# Mutations in an antibody Fv modelled against a Nocardioides nucleotidyl transferase domain protein

The starting design is an antibody Fv with no reliably predicted position on its target, a polymerase nucleotidyl transferase domain-containing protein from Nocardioides.

Target sequence, possibly a single domain: MTGKRARVLEPETFSGAGPRAEALLRHRDEVLDVVQSYGGRDVHVFGSVARGTDHDGSDIDLVFFEDRPVSLLASLWMHRQLNEILGASVDVFAAGELPPRTLDAIAPDAVLL

Starting design: VH: EVQLQQSGTVLARPGTSVKMSCKASGYTSRYDEVHWVKQRPGQGLEWIGSIFPSINVINYKQKFKGKAKLTAVTSASTAYMEVNSLTNEDSAVYYCTRLDVLTQVDYWGQGTLVTVSA VL: DIQMTQTTSSLSASLGDRVTIGCRASQDVDIDLNWYQQKPDGAVRLLIYYADKLASGVPSRFSGSGSGTHFSLTISNLEQEDIGTYFCHQDYSTVATFGSGTKLEIK

Predicted starting complex, target first:
């Protein structure tokens, strides 16, 4: 038994109007494809983009769910690819690598992409 | 290897503030959560709070809300804690600690000794 | 806040002994229970995470068990280097807490 906990976030329709939200929506399928290629699923947006308060300097904060750990190299490549696709600073996290309390802290804002 | 280097010993007067630092060197990741722990002489470990700069999450134990302030400068890999309105009860060693979630290796700073005396 | 209780404040044992240190949470913390060791010189390290997972570099003579509200740390074949204070720690809540500690001395 791994002891690793996965938490299911409640899905909500992502709708944002800021510049990062627009970039994310424009490239939605590409983002989902990259995450899926590394074994991830159920990509959620959180932070300022999910709250609708993003501006030109905002990070895009993403969390995805995985059935098995994502390697360090895969994580670095995913991060680089997403930054390139979105033209912005992207922080992408595997849910299984976040403490459960951190997932609880971001859950109120998290929205399914 | 990751090392956490904390700022040096502070001798302080009651009623003043101290700001201490915790700098990470070596490999660091975007899983950059830092925790702060207080230990008074002869006492156990007491969790103060945590800051996860990459996702803007900060948590405090209730007794430290308004007493301690956690900040970070991600580009410098440095976390800070400021403790205000110092009293003798604040005389302690303060540790910063960080877990590398990918390797499951924890790192502790060497501690910052704060002595508050009249 | 979740209270973590270590009813034994100190233990004295002989080299080669098996010792068990208990920890109880005031509410269910699932498996989000960690064990830390503090050496006499003040150095602290993680021993066990998620109740029973051995942290990197920690000897296999350390083991953890439990879930919910009752947890234990077991040290088999006690060695001189095991002198120190052992703390349980929960990070289930957004406010983490440590137990009061159990000091281990070698006879």
């Amino acid at each position: 038994m791994t002891g690793k906990r996965a938490r299911v976030l409640e899905p909500e329709t992502f709708s944002g109007a800021g510049p990062r939200a627009e970039a994310l929506l424009r490239h939605r399928d590409e983002v989902l494809d990259v995450v899926q290629s590394y074994g991830g699923r159920d990509v959620h947006v959180f932070g300022s983009v999910a709250r609708g308060t993003d501006h030109d300097g905002s990070d895009i904060d993403l969390v995805f769910f995985e059935d098995r750990p994502v390697s360090l190299l895969a994580s670095l490549w995913m991060h680089r690819q997403l930054n390139e696709i979105l033209g912005a600073s992207v922080d992408v996290f595997a849910a299984g690598e976040l403490p459960p309390r951190t997932l609880d802290a971001i859950a109120p804002d998290a929205v399914l992409l | 290897e990751v090392q956490l280097q904390q700022s040096g010993t502070v001798l302080a007067r009651p009623g003043t503030s101290v700001k201490m630092s915790c700098k990470a060197s070596g490999y660091t990741s975007r899983y950059d959560e830092v925790h702060w722990v207080k230990q008074r002489p002869g006492q156990g470990l007491e969790w103060i709070g945590s800051i996860f700069p990459s996702i803007n999450v900060i948590n405090y134990k209730q007794k430290f809300k308004g007493k301690a302030k956690l900040t970070a400068v991600t580009s410098a890999s440095t976390a800070y804690m400021e403790v205000n309105s110092l009293t003798n009860e604040d005389s302690a060693v303060y540790y910063c600690t960080r877990l590398d979630v990918l390797t499951q290796v924890d790192y502790w700073g060497q501690g910052t000794l704060v002595t508050v005396s009249a | 806040d979740i209270q973590m209780t270590q009813t034994t404040s100190s233990l004295s044992a002989s080299l080669g002994d098996r010792v068990t240190i208990g920890c109880r949470a005031s509410q269910d913390v699932d498996i989000d229970l960690n064990w830390y060791q503090q050496k006499p010189d003040g150095a602290v390290r993680l021993l066990i995470y998620y109740a029973d997972k051995l942290a990197s570099g920690v000897p296999s003579r350390f083991s953890g068990s439990g879930s919910g509200t009752h947890f234990s740390l077991t040290i088999s074949n006690l060695e001189q280097e095991d002198i120190g204070t052992y703390f349980c720690h929960q990070d289930y809540s957004t406010v983490a807490t440590f137990g009061s500690g159990t000091k281990l001395e070698i006879k």

Every structure is computed, and every effect rests on a model's assessment of the interface, not on measurement. H: and L: mark the binder's heavy and light chains, each numbered sequentially; unprefixed residues belong to the target.

## Trial 1: H:Y31D + L:T94P

Aspartate replaces a CDR-H1 tyrosine and proline a CDR-L3 threonine, neither with assignable contacts. The pair is expected to reduce affinity. Placement stays uncertain, leaving no structural explanation, and the starting design remains the current lead.

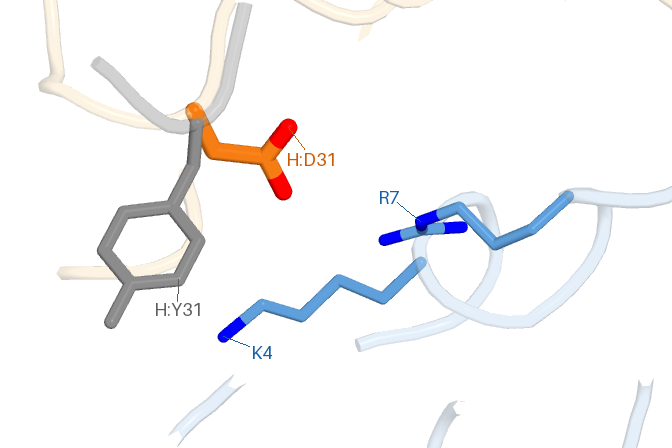
H:Y31D near K4 and R7, with the old binder laid onto the new pose, the old side chain gray, the new one orange and target residues blue. In every panel, a dashed line is a polar contact in that particular model; the discussion ignores those that don't recur across predictions.

## Trial 2: H:V57F

A CDR-H2 valine without established partners becomes a bulky phenylalanine. Reduced affinity is expected, and the mutation is dropped. The Fv still has no dependable pose.

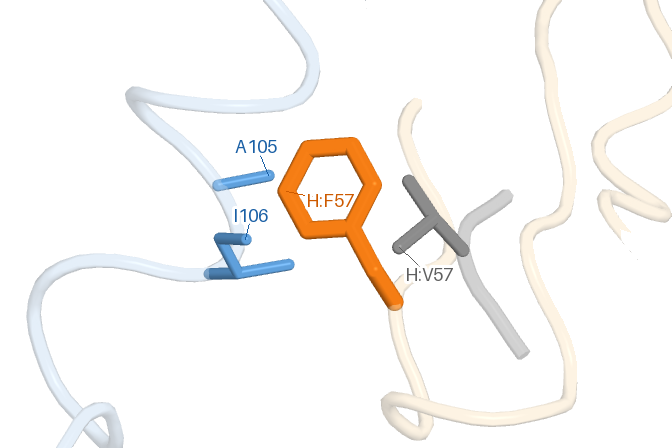
H:V57F beside target A105 and I106.

## Trial 3: H:F52M

Methionine replaces a CDR-H2 phenylalanine whose contacts are likewise undefined. This is expected to enhance affinity, and the variant becomes the current lead. A credible pose emerges, with H:M52 against L98. A flexible hydrophobic chain may fit here more easily than a rigid ring.

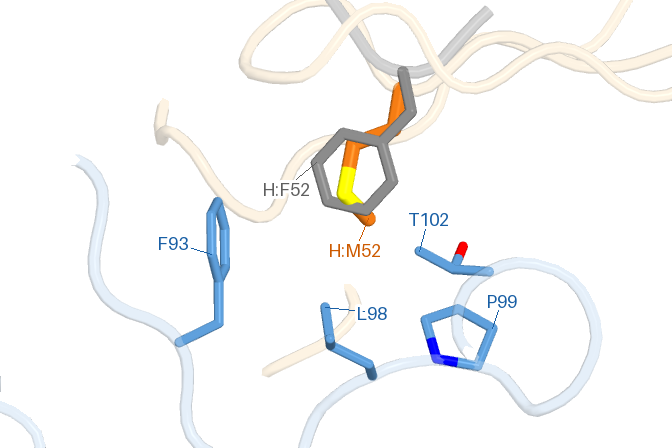
H:F52M among target F93, L98, P99 and T102.

## Trial 4: H:Y31P

Proline replaces H:Y31, which lies against F93, E97 and L98 and hydrogen-bonds to the A94 backbone. The expected result is a large reduction in affinity. The pose becomes unreliable, plausibly because proline supplies neither ring nor hydroxyl like tyrosine's and also constrains the loop.

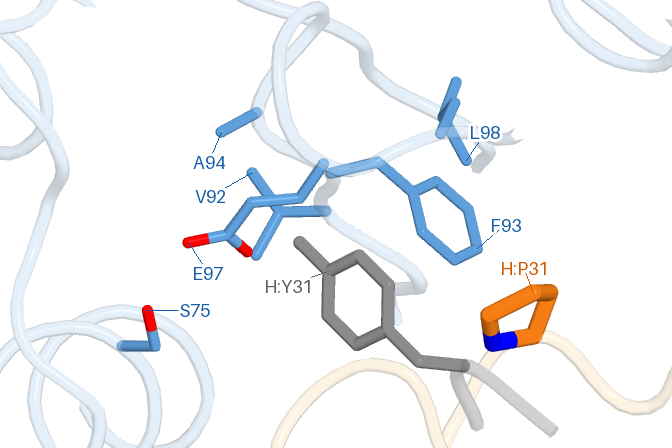
H:Y31P with target F93, A94, E97 and L98.

## Trial 5: H:S54G + L:S93G

Two serines become glycine: H:S54 grazes D59, D91 and F93, while L:S93 just reaches R101. Together they are expected to reduce affinity sharply, and no clear placement survives. Such light contacts explain little, though added loop flexibility could contribute.

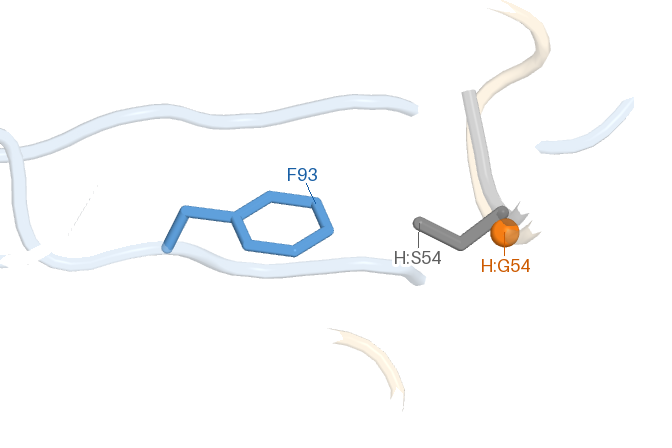
H:S54G next to target F93.

## Trial 6: H:Y31I + L:S93W

Isoleucine replaces the tyrosine on F93, E97 and L98, and tryptophan replaces the serine skimming R101. Affinity is expected to fall. The new contacts cannot be trusted; losing tyrosine's ring and hydrogen bond may matter, as may crowding in CDR-L3.

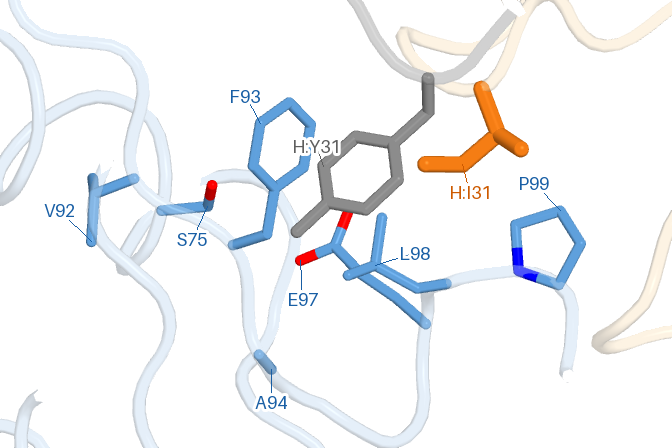
H:Y31I with target F93, A94, E97 and L98.

## Trial 7: H:E33K + L:T94E

Both original residues meet R101, H:E33 through a salt bridge and L:T94 through packing. The mutations are expected to reduce affinity greatly, and the Fv loses its defined position. Lysine probably repels the arginine that glutamate attracts, although its effect is not isolated.

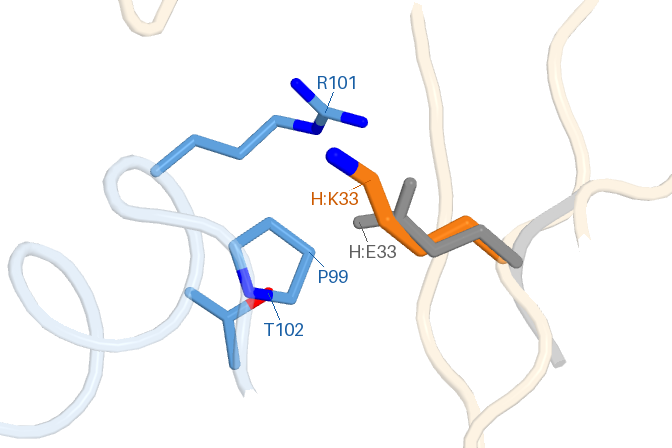
H:E33K near target P99, R101 and T102, with the variant laid onto the earlier pose.

## Trial 8: H:M52L + L:T94I

Leucine replaces the methionine touching L98, and isoleucine the threonine touching R101. A steep reduction in affinity is expected. Both new side chains are branched and hydrophobic, but without a reliable pose their roles cannot be separated.

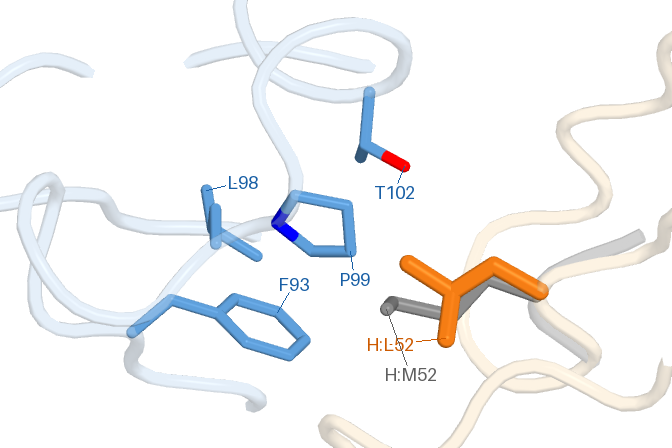
H:M52L among target F93, L98, P99 and T102.

## Trial 9: H:N59K

H:N59 in CDR-H2 rests against R101 and becomes lysine. This mutation alone is expected to reduce affinity strongly. Placement turns uncertain, consistent with a positive charge being unwelcome beside R101. The current lead still carries only H:F52M.

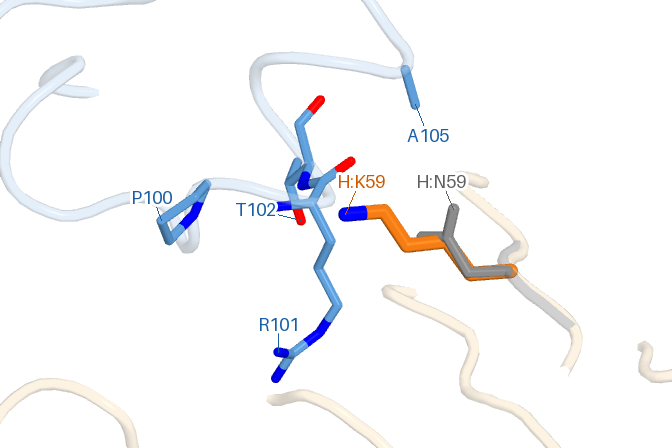
H:N59K near target P100, R101, T102 and A105, with the variant laid onto the earlier pose.

## Trial 10: H:D100N + L:T94I

A CDR-H3 aspartate with no persistent target contact becomes neutral asparagine, and the threonine against R101 becomes isoleucine. The combination is expected to enhance affinity greatly, and both mutations enter the current lead.

The pose shifts. L:I94 meets R101, D104 and A105, while H:N100 has no regular partner. H:Y31 trades its hydrogen bond to A94 for one to E97, L:D91 gains a backbone hydrogen bond with R101, and H:I55 reaches D61. Packing of H:R30 on H79 and of H:M52 on L98 is lost. Isoleucine may cover the target helix better, but it also appears in the unfavorable trial 8 pair, so the accompanying mutation evidently matters.

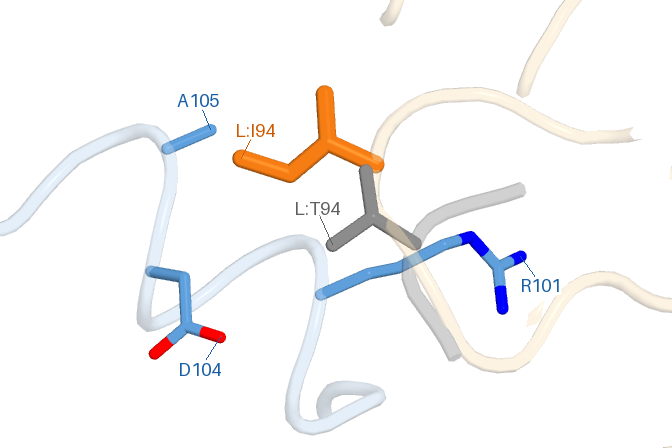
L:T94I beside target R101, D104 and A105.

## Trial 11: H:V57L + L:D32E

Each side chain grows by a carbon. H:V57 only brushes A105 and I106, and L:D32 in CDR-L1 has no stable target partner. Enhanced affinity is expected, so both are carried forward. H:L57 now sits against A105, while L:E32 stays unengaged. Leucine may bridge a gap that suits phenylalanine poorly, though a contribution from the glutamate cannot be excluded.

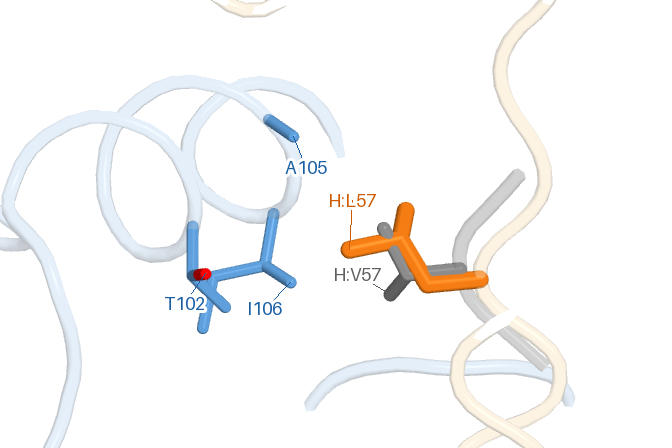
H:V57L beside target T102, A105 and I106.

## Trial 12: H:S54A + H:I55F

Alanine replaces the serine lightly touching D59, D61, D91 and F93, and phenylalanine replaces the isoleucine on F46 and F93. This pair is expected to reduce affinity substantially.

In a shifted pose, H:A54 makes no lasting contact, while H:F55 meets F46, G47 and D61 and forms a backbone hydrogen bond with R51. H:R30 leaves F93 for salt bridges with D59 and D61, and H:Y31 loses E97. The new interactions apparently fail to make up for those lost around F93 and E97.

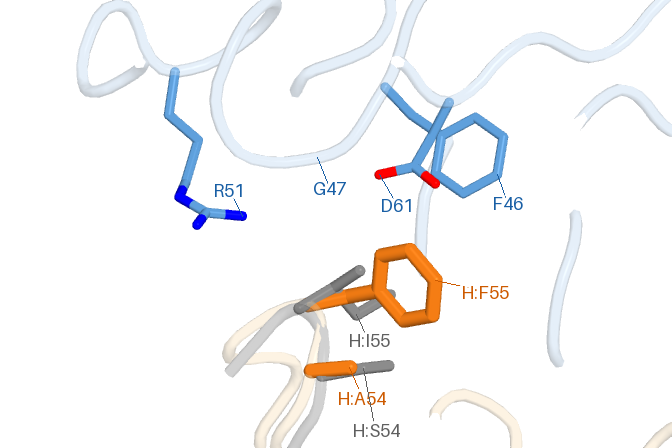
H:S54A + H:I55F near target F46, G47, R51 and D61, with the old binder laid onto the new pose.

## Trial 13: H:I55R + H:L57N

Arginine and asparagine replace the aliphatic residues covering F46, F93 and A105. Expected affinity is greatly reduced, and the pose is no longer well defined. Charged and polar groups are probably poor partners for these nonpolar surfaces.

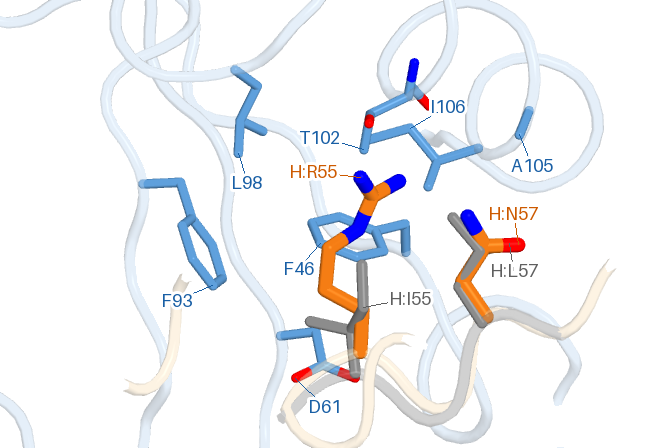
H:I55R + H:L57N near target F46, F93, A105 and I106, with the variant laid onto the earlier pose.

## Trial 14: L:D52S

Serine replaces a CDR-L2 aspartate that has no consistent target contact. Affinity is expected to stay about the same, and the current lead is retained. The serine is equally unengaged, suggesting that this charge matters little.

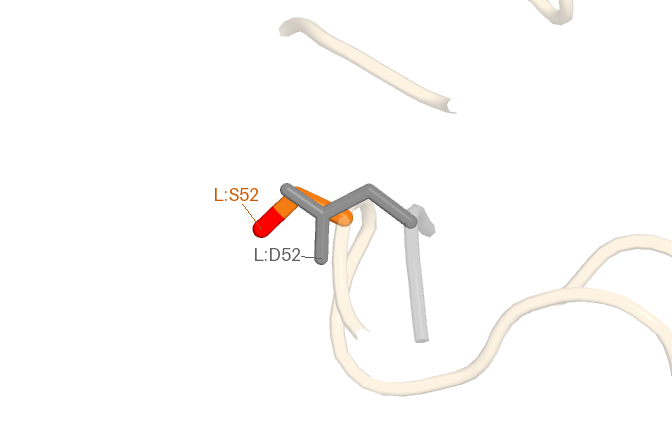
L:D52S, with no target residue close enough to draw.

## Trial 15: H:M52L + L:Y92L

Leucine replaces both H:M52, now at the margins of F93, L98 and T102, and L:Y92, which grazes R101. The mutations are expected to reduce affinity markedly. H:L52 skims only T102, and L:L92 still just reaches R101, changes too small to explain the result. H:M52L has now appeared in two strongly unfavorable pairs, which implicates it without isolating it.

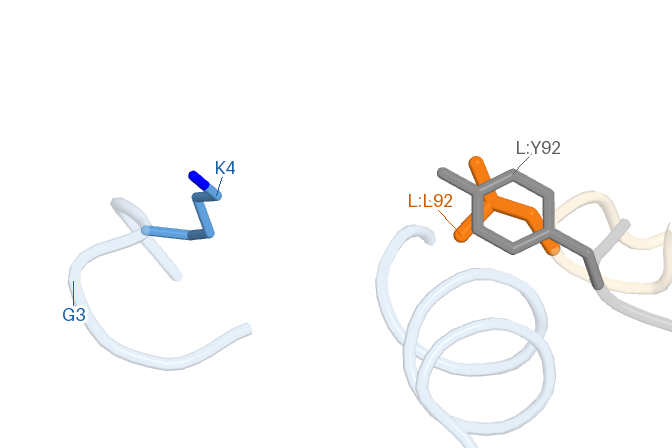
L:Y92L near target G3 and K4.

## Trial 16: H:L102I + L:D28N

H:L102 in CDR-H3 leans on E97 and becomes isoleucine; L:D28 in CDR-L1 forms a salt bridge with K4 and becomes asparagine. A reduction in affinity is expected. H:I102 still meets E97, but L:N28 releases K4 and H:Y31 loses its packing against E97. Either loss could contribute.

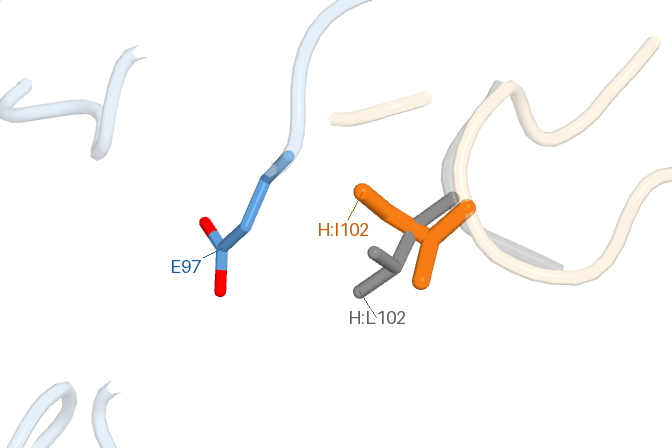
H:L102I beside target E97.

## Trial 17: H:R30S + H:Y31V

Two large CDR-H1 side chains shrink. H:R30 hydrogen-bonds to S75 and H79 and lies against H79 and F93; H:Y31 covers F93, E97 and L98 and hydrogen-bonds to E97. Replacing them is expected to reduce affinity severely. H:S30 merely brushes D91, H:V31 keeps only F93, and H:I55 loses F93. The shorter residues probably cannot span this surface.

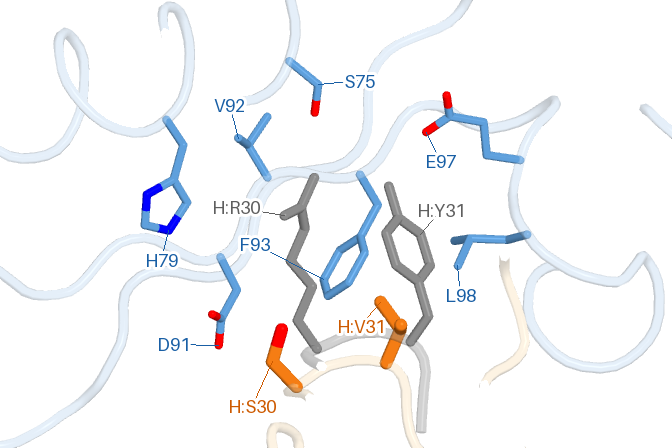
H:R30S + H:Y31V with target S75, H79, D91, F93, E97 and L98.

## Trial 18: H:S54E + H:L99F

Glutamate replaces the serine bordering D59, D61, D91 and F93, and phenylalanine replaces a CDR-H3 leucine in faint contact with R101. Expected affinity is essentially unchanged, so neither is kept. H:E54 presses against the like-charged D91, H:F99 still only grazes R101, and packing appears between H:L57 and I106 and between L:I94 and D104. The extra packing may offset the repulsion.

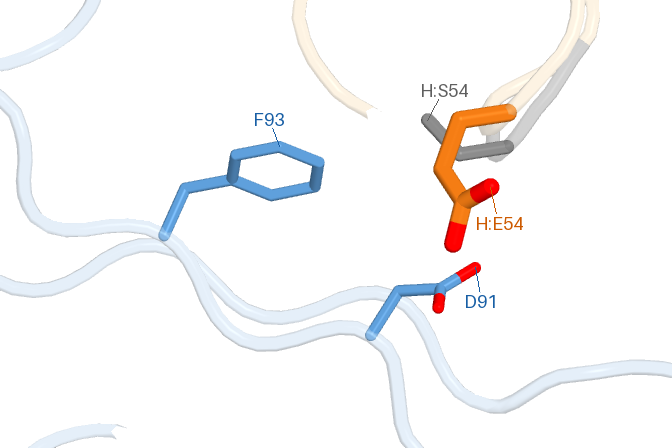
H:S54E beside target D91 and F93.

## Final design: H:F52M + H:V57L + H:D100N + L:D32E + L:T94I

The best design is the one from trial 11. Its mutations are together expected to enhance affinity greatly over the start, and its interface is predicted with moderate confidence.

Final sequence: VH: EVQLQQSGTVLARPGTSVKMSCKASGYTSRYDEVHWVKQRPGQGLEWIGSIMPSINLINYKQKFKGKAKLTAVTSASTAYMEVNSLTNEDSAVYYCTRLNVLTQVDYWGQGTLVTVSA VL: DIQMTQTTSSLSASLGDRVTIGCRASQDVDIELNWYQQKPDGAVRLLIYYADKLASGVPSRFSGSGSGTHFSLTISNLEQEDIGTYFCHQDYSIVATFGSGTKLEIK

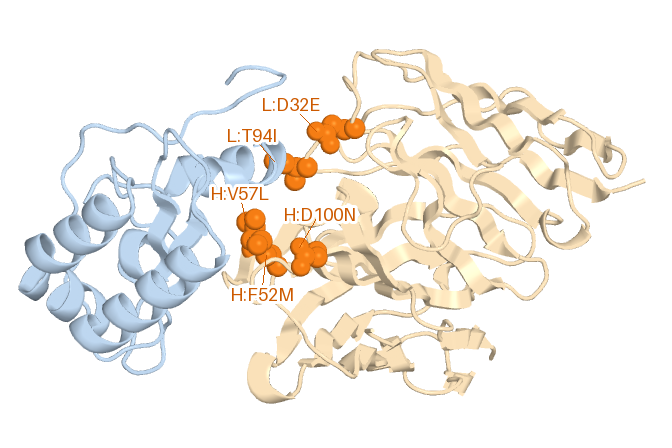
The final complex, with the target pale blue, the binder pale orange and side chains differing from the start as orange spheres.

## What this target wants from a binder

The predictions favor large CDR-H1 side chains that both pack and hydrogen-bond: H:R30 at S75, H79 and F93, and H:Y31 across F93, E97 and L98. Aliphatic residues suit the surrounding surface, with H:I55 on F46 and F93, H:L57 and L:I94 on helical A105, H:V101 on P99 and H:L102 on E97. Acidic residues supply the salt bridges, H:E33 and L:D91 to R101 and L:D28 to K4. H:M52 is favored despite its light final contacts, whereas H:N100 is supported only together with L:I94, and L:E32 only with H:L57.

The predictions argue against lysine near R101, smaller replacements for H:Y31 and, in the starting background, phenylalanine at H:52 or H:57. On paired evidence alone, they also disfavor leucine at H:52, glycines at H:54 and L:93, and polar residues at H:55 and H:57.